# A minibinder against a Hymenobacter lipocalin-like protein

The starting design is an 86-residue minibinder that rests its helices and loops against a lipocalin-like domain-containing protein from Hymenobacter. All structures and outcomes here are computed predictions, and none comes from an experiment.

Target sequence: MFPHRLPATCLAAVLLLSTLGCSKKADSPPPAMAALEGSWNPTQSVATTYNNAGVQIDQQTYNNPPGNTNYTTFTSTTMQLFTSGGVGVTGPQPYTRLGNTLTFEPSNPLPPYTIRQLTATELTLFQVVPGSFQNGHTDYETHYTRR

Starting design: MDEVVYIVKVKRKSDGKEVEVKVYKSEVEQTSNLAEFIADKIIKKSPDFEENKKSIYLPAIEQLFMGGSPEEELDDDFTMRIYIQQ

A model of the two together, with the target as the first chain:
């Protein structure tokens, strides 16, 4: 005997409660808040330069003062760099994330980023930039705080 | 008064020729793509550079702004420095 049915209104109410539960404060999309998406202020950059033989020949550390700096904004699909005043340095640059690697479209030959740290408030990006002359390449490690 | 926000210097290593462009606050406020604006300004001021292409300048300008550093070297033939005026 099938005396009671799973009433559509019960399933709809459960689905509605699920969506409402998902939109409650505890169910808001905290991965977007704790994830890569958002705006990030640089705090420190370390550039390490290697010659064509792979030998380190230089290292420079730049410490950004706290406050209103240039910043980088990630959406789920784009990266964009802004001046401290909110003027676009670039247009939106599409990227793909696979694990901790961010890669860009072939039409934008930006070398990939590696995420070395990502918390709710801190981001560290690493990039190997091929050398433009006899130095071989430069490794950039940039530290950010969430804006 | 329109103040200088950036000074960009591009030097060709092969002959030592150097171009300096100044970027003013009003120009920054009027663009939606500052790196392209700077690259175009360099090209306009350096018509005798054979390698005077956006494909050389854009990545360097973007890198300088990404790292928070005002200084960057470009490639085998060109160096670029960007100074932020205080």
């Amino acid at each position: 005997m099938f005396p009671h049915r799973l009433p559509a209104t019960c399933l709809a109410a459960v689905l509605l409660l699920s969506t409402l539960g998902c939109s409650k404060k505890a169910d808001s999309p905290p991965p977007a808040m704790a994830a890569l998406e958002g705006s990030w202020n640089p705090t420190q950059s370390v550039a390490t330069t290697y010659n064509n033989a792979g030998v380190q020949i230089d290292q420079q550390t730049y410490n950004n003062p706290p406050g209103n700096t240039n910043y980088t904004t990630f959406t789920s699909t784009t990266m964009q760099l802004f001046t401290s005043g909110g003027v676009g340095v670039t247009g939106p640059q599409p990227y793909t994330r696979l694990g901790n690697t961010l890669t860009f479209e072939p039409s934008n030959p930006l070398p990939p980023y590696t995420i070395r740290q990502l918390t709710a408030t801190e981001l560290t990006l690493f990039q190997v930039v091929p050398g433009s002359f006899q130095n071989g390449h430069t490794d950039y490690e940039t530290h950010y705080t969430r804006r | 008064m329109d103040e200088v926000v950036y000074i960009v210097k591009v030097k060709r290593k092969s002959d030592g020729k150097e171009v300096e462009v100044k970027v003013y606050k009003s120009e920054v406020e009027q663009t939606s793509n500052l790196a392209e604006f700077i690259a175009d300004k360099i090209i306009k001021k350096s018509p005798d550079f054979e390698e005077n292409k956006k494909s050389i300048y854009l990545p360097a300008i973007e890198q300088l702004f990404m790292g928070g550093s005002p200084e960057e070297e470009l490639d085998d033939d060109f160096t670029m420095r960007i100074y932020i005026q205080q």

Binder L34 and A35, in helix 2, form backbone hydrogen bonds with the target loop at G88 and V89. In helix 3, binder F65 packs on target V89 and binder M66 on target L81. Further along, binder D75 and D76 lie against target S132. Each variant is made from, and compared with, the best design so far, called the reference.

## Helix 3 and the target loop around V89

Variant 1 combines V28L, M66Q and D76E, at binder positions that rest on target V87, L81 and S132, respectively. Predicted binding is improved, and this becomes the reference. L28 keeps target V87, Q66 only grazes target P42, L81 and Y113, and E76 has no steady partner. These contacts do not explain the gain.

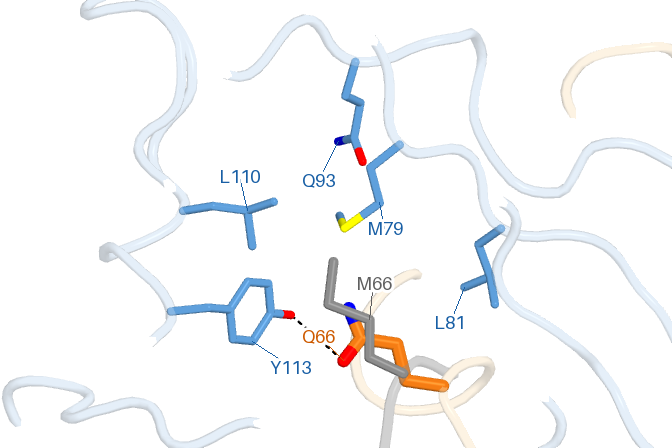
M66Q near target L81 and Y113, with the old side chain gray, the new one orange and target residues blue. In every panel, a dashed line is a polar contact in that particular model; the description keeps to bonds found in a majority of the models.

Variant 2 makes L28A, Q66M and G67R, the last at a glycine whose backbone hydrogen-bonds to target N64. The result is a predicted loss. Binder M66 packs on target T72, L81 and Y113, and R67 on target Y140, but the N64 bond goes and A28 scarcely reaches target V87. Those losses may outweigh the added packing.

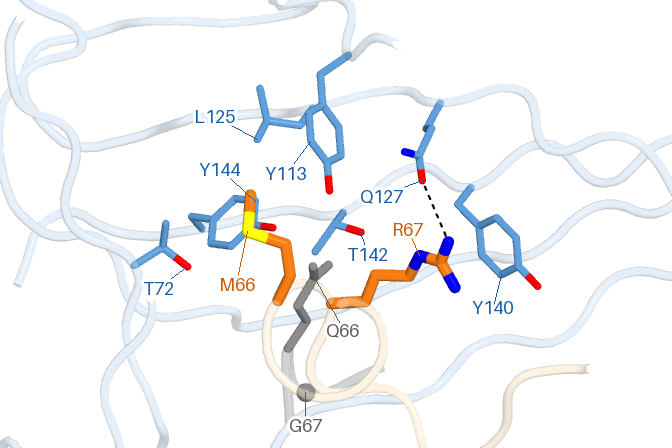
Q66M and G67R near target T72, Y113, Y140 and Y144.

Variant 3 pairs S32N with A35I. Binder S32 brushes target G88 and T90, while A35 bonds to and packs on target V89. Predicted binding is sharply reduced. The binder shifts, I35 packs on target T90 instead, and L34 loses its bond to target G88. A branched side chain at 35, or the new backbone bond from N32 to target G91, may disturb the pairing.

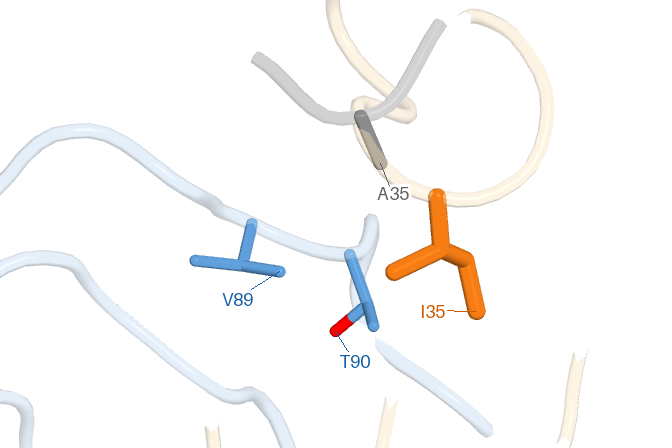
A35I beside target V89 and T90.

Variant 4 carries L28V, T31K and F65Y. Binder L28 and, faintly, T31 touch target V87; F65 packs on target V89 and bonds through its backbone to target N70. A large predicted loss follows, with no reliable placement of the binder. The tyrosine hydroxyl may suit this greasy spot poorly.

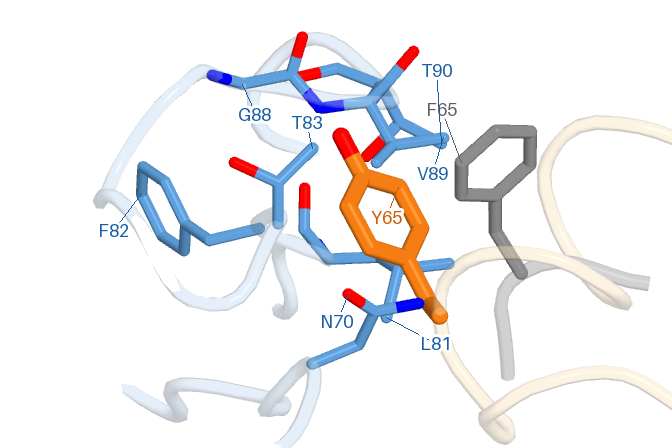
F65Y, laid onto the earlier pose, near target N70, L81 and V89.

Variant 5 changes the same contacts with target V87 and V89 through L28M and F65W. It is predicted to be very damaging. Both contacts survive, and W65 adds packing and a hydrogen bond with target N70, but the binder moves. The larger ring may need more room than the site offers.

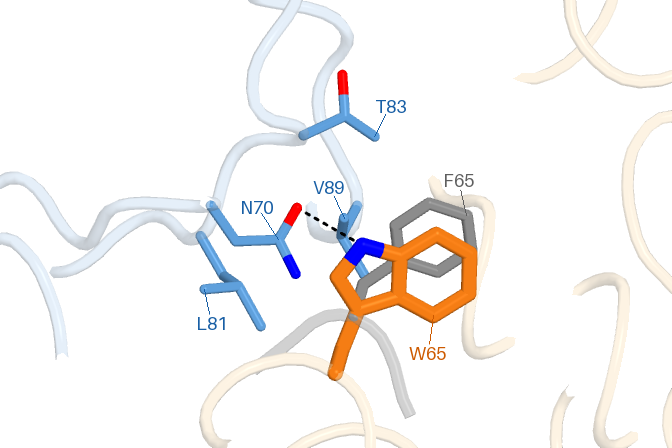
F65W among target N70, L81, T83 and V89.

In variant 6, S32L replaces the serine skimming target G88 and T90, and F65T the ring on target V89. Predicted binding drops steeply, and no convincing pose emerges. Threonine is probably too small and polar to stand in for the ring, though L32 could contribute.

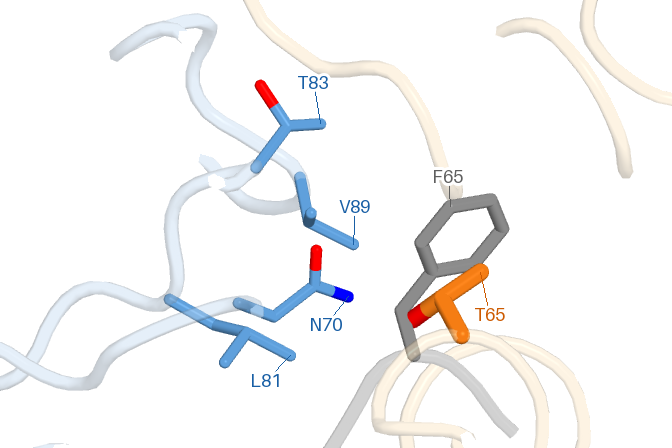
F65T near target L81 and V89.

## The target surface from S45 to Y140

Variant 7 introduces S32H, Q63L, G68F and E73S. Binder S32, Q63 and G68 touch the target only lightly, while E73 packs on target F133. Predicted binding is reduced. F68 packs on target S45, Y62 and Y140, but S73 loses its partner, and the binder loop gives up contacts with target N64 and Y62. The bulky ring may displace its neighbors.

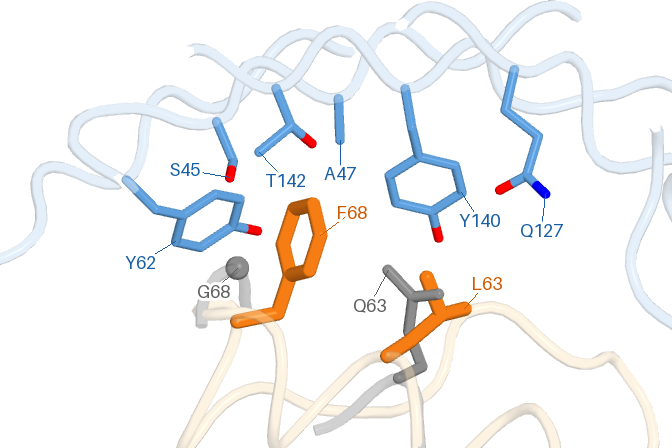
G68F and Q63L near target S45, Y62, Q127 and Y140.

Variant 8 makes A35K, E72Q and E73D, where the old residues pair with target V89, brush target Y140 and pack on target F133, respectively. The set is predicted to be tolerated, with no clear change, and is not kept. K35 retains the backbone bond and also reaches target T90, so this position can accept a long, flexible side chain. D73 leaves target F133, suggesting that this contact is dispensable.

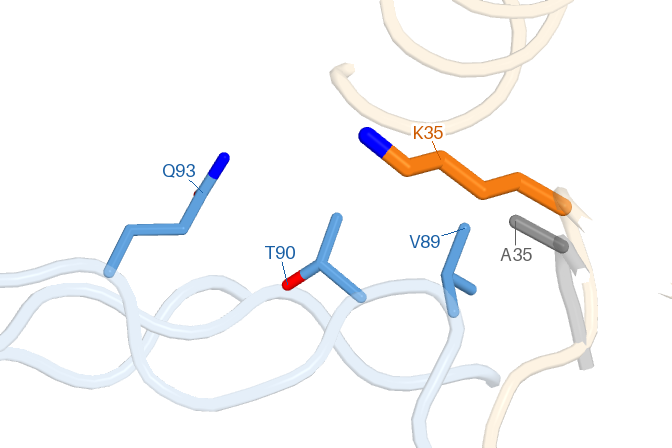
A35K near target V89, T90 and Q93.

Variant 9 brings E71V, E72Y and L74Y to strand 3 and the loop before it. Binder E71 has no steady partner, and E72 and L74 graze target Y140 and S132. This is a predicted gain and the new reference. Y74 packs on target A47, T49 and T138 and bonds through its backbone to target S132. It is the likeliest contributor, since V71 and Y72 add no contacts.

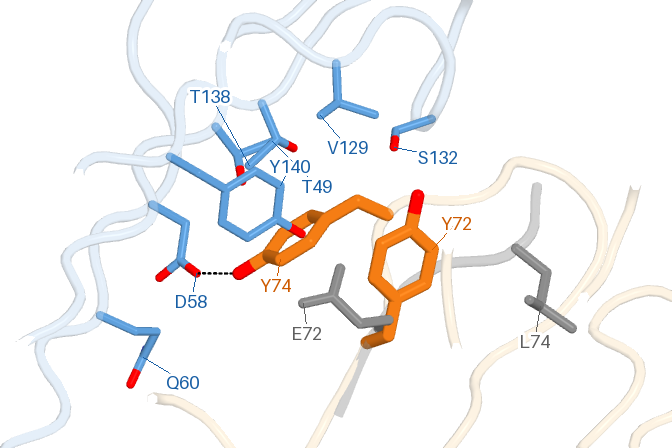
L74Y and E72Y near target T49, S132, T138 and Y140, with the old binder laid onto the new pose.

Variant 10 combines F37L, P59L, S69G and E76D. Binder F37 and P59 make no steady contact, S69 skims target Y62, and E76 skims target S132 and N135. The combination is predicted to be advantageous and is carried forward. L59 packs on target L110, while L37, G69 and D76 touch little or nothing. Binder F65 also gains target L81, G67 bonds to target S45, and D75 reaches target G131. Added hydrophobic packing plausibly helps.

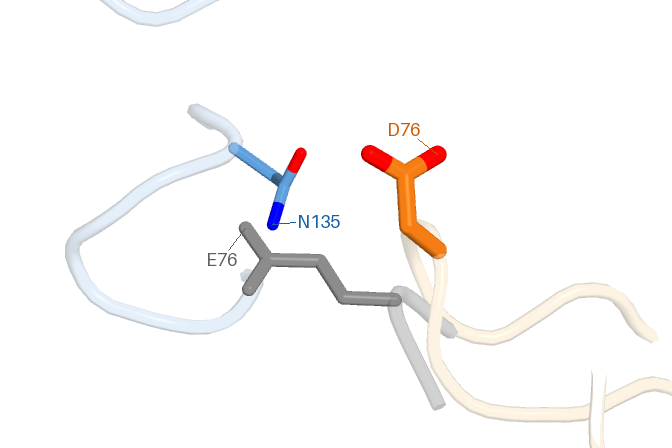
E76D near target N135, with the old binder laid onto the new pose.

## Helix 3 and the loops around it

Variant 11 pairs F65W with G67E. Binder F65 now lies on target L81 and V89, and G67 bonds to target S45. Predicted binding falls. E67 keeps that bond and reaches target Y140, while W65 trades target L81 for N70 and T83. As in variant 5, tryptophan may fit less well than phenylalanine.

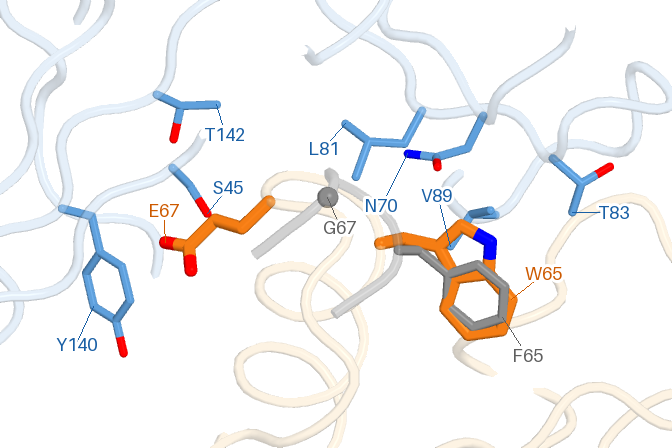
F65W and G67E near target S45, N70, T83, V89 and Y140.

Variant 12 makes S32Y, N33L and G69F. Binder N33 packs on target T90, S32 grazes that loop, and G69 lightly touches target S45 and Y62. The outcome is a predicted loss. Y32 and L33 keep similar contacts, F69 spreads over target S45, V46, A47, Y62 and Y140, and binder Q63 leaves target Y140. Losing a flexible glycine may cost more than the ring supplies.

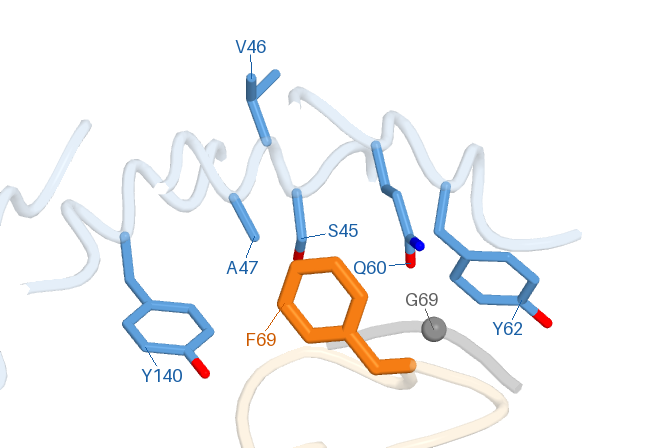
G69F near target S45, V46, A47, Y62 and Y140.

Variant 13 carries Y6V, L28R and F65Q. Binder Y6 brushes target T83, L28 packs on target V87, and F65 on target L81 and V89. Predicted binding is greatly reduced, and the binder finds no dependable pose. Polar side chains at two hydrophobic contacts are a likely cause.

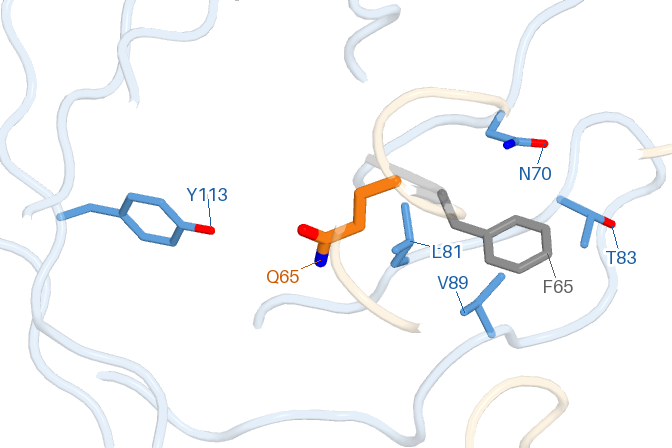
F65Q, laid onto the earlier pose, near target L81 and V89.

Variant 14 introduces E62I, where the glutamate packs on target T90, and G68V, where the glycine skims target S45. Predicted binding improves, making this the reference. I62 keeps target T90, and V68 packs on target S45 and Y140, although binder Q63 and G67 lose their contacts with those two residues. Removing a charge and adding compact nonpolar packing may both help.

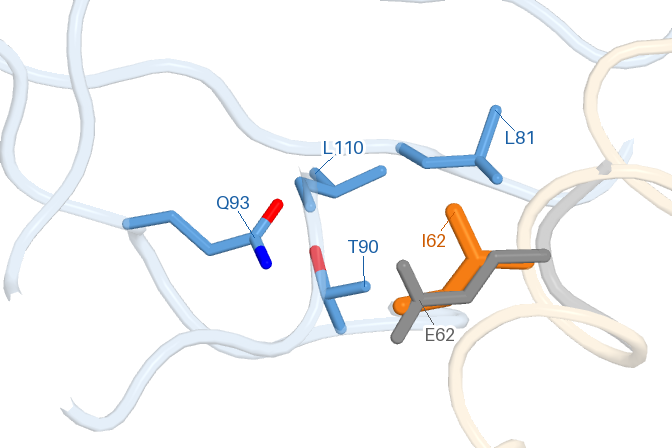
E62I near target L81, T90, Q93 and L110.

Variant 15 makes L34Q and P70F. Binder L34 pairs with target G88 and V89, and binder P70 rests on target Y62. A large predicted loss results. F70 adds target S45 and Q60, but the binder shifts and both 34 and 35 lose their backbone bonds to the target loop. Leucine may be needed to hold that pairing in place.

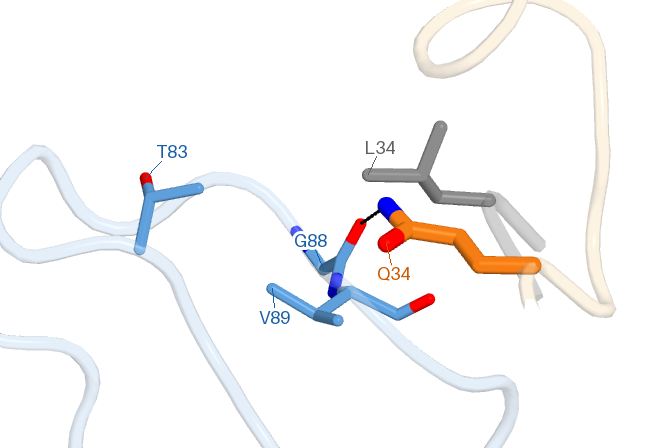
L34Q beside target T83, G88 and V89.

Variant 16 combines A35G, L59K, I62F and Q63L. Binder A35 pairs with target V89, L59 packs on target P109 and L110, I62 on target T90, and Q63 bonds to target Q127. These mutations are predicted to be severely damaging. G35 keeps only its backbone bond, the other three lose contact, and binder F65 slips off target V89 as the pose shifts. Helix 3 apparently no longer fits.

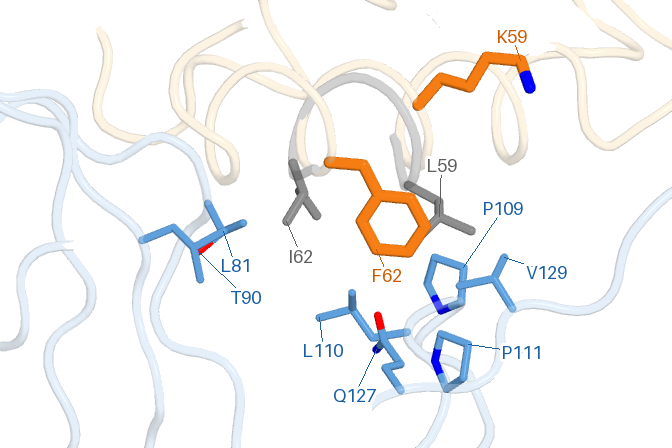
I62F and L59K near target T90, P109 and L110.

## The final interface

Variant 14 is the best design overall, with a confidently modelled interface and predicted binding far better than at the start. It carries V28L, F37L, P59L, E62I, M66Q, G68V, S69G, E71V, E72Y and L74Y.

Final design: MDEVVYIVKVKRKSDGKEVEVKVYKSELEQTSNLAELIADKIIKKSPDFEENKKSIYLLAIIQLFQGVGPVYEYDDDFTMRIYIQQ

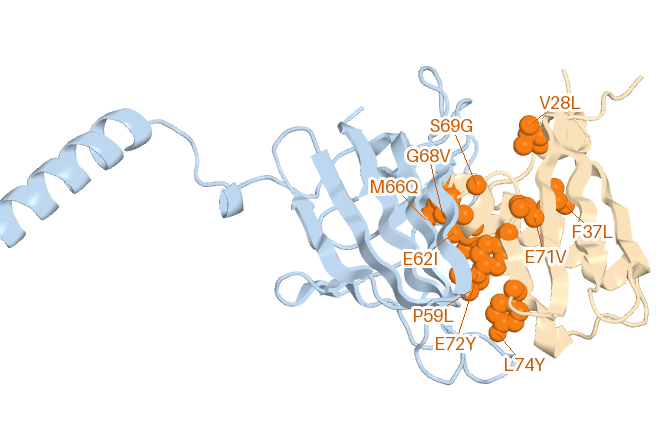
The final complex, with the target pale blue, the binder pale orange and side chains that differ from the start as orange spheres.

## What the predictions favor

Because mutations come in groups, individual preferences are inferences. The predictions favor backbone pairing of binder L34 and A35 with target G88 and V89, beside a phenylalanine at binder 65 on target L81 and V89. Every variant replacing that phenylalanine fares worse. Around this core, they favor aliphatic side chains: binder L28 on target V87, L59 on target P109 and L110, I62 on target T90, and V68 on target S45 and Y140.

In the final model, binder Q63 and Q66 supply hydrogen bonds to target Q127 and Y113, while Y74, D75 and D76 hold the target loop from G131 to F133. The predictions argue against polar replacements at binder 28, 34, 59 and 65, charged ones at 67, and bulky rings at 68 to 70, where extra packing comes with poorer predicted binding.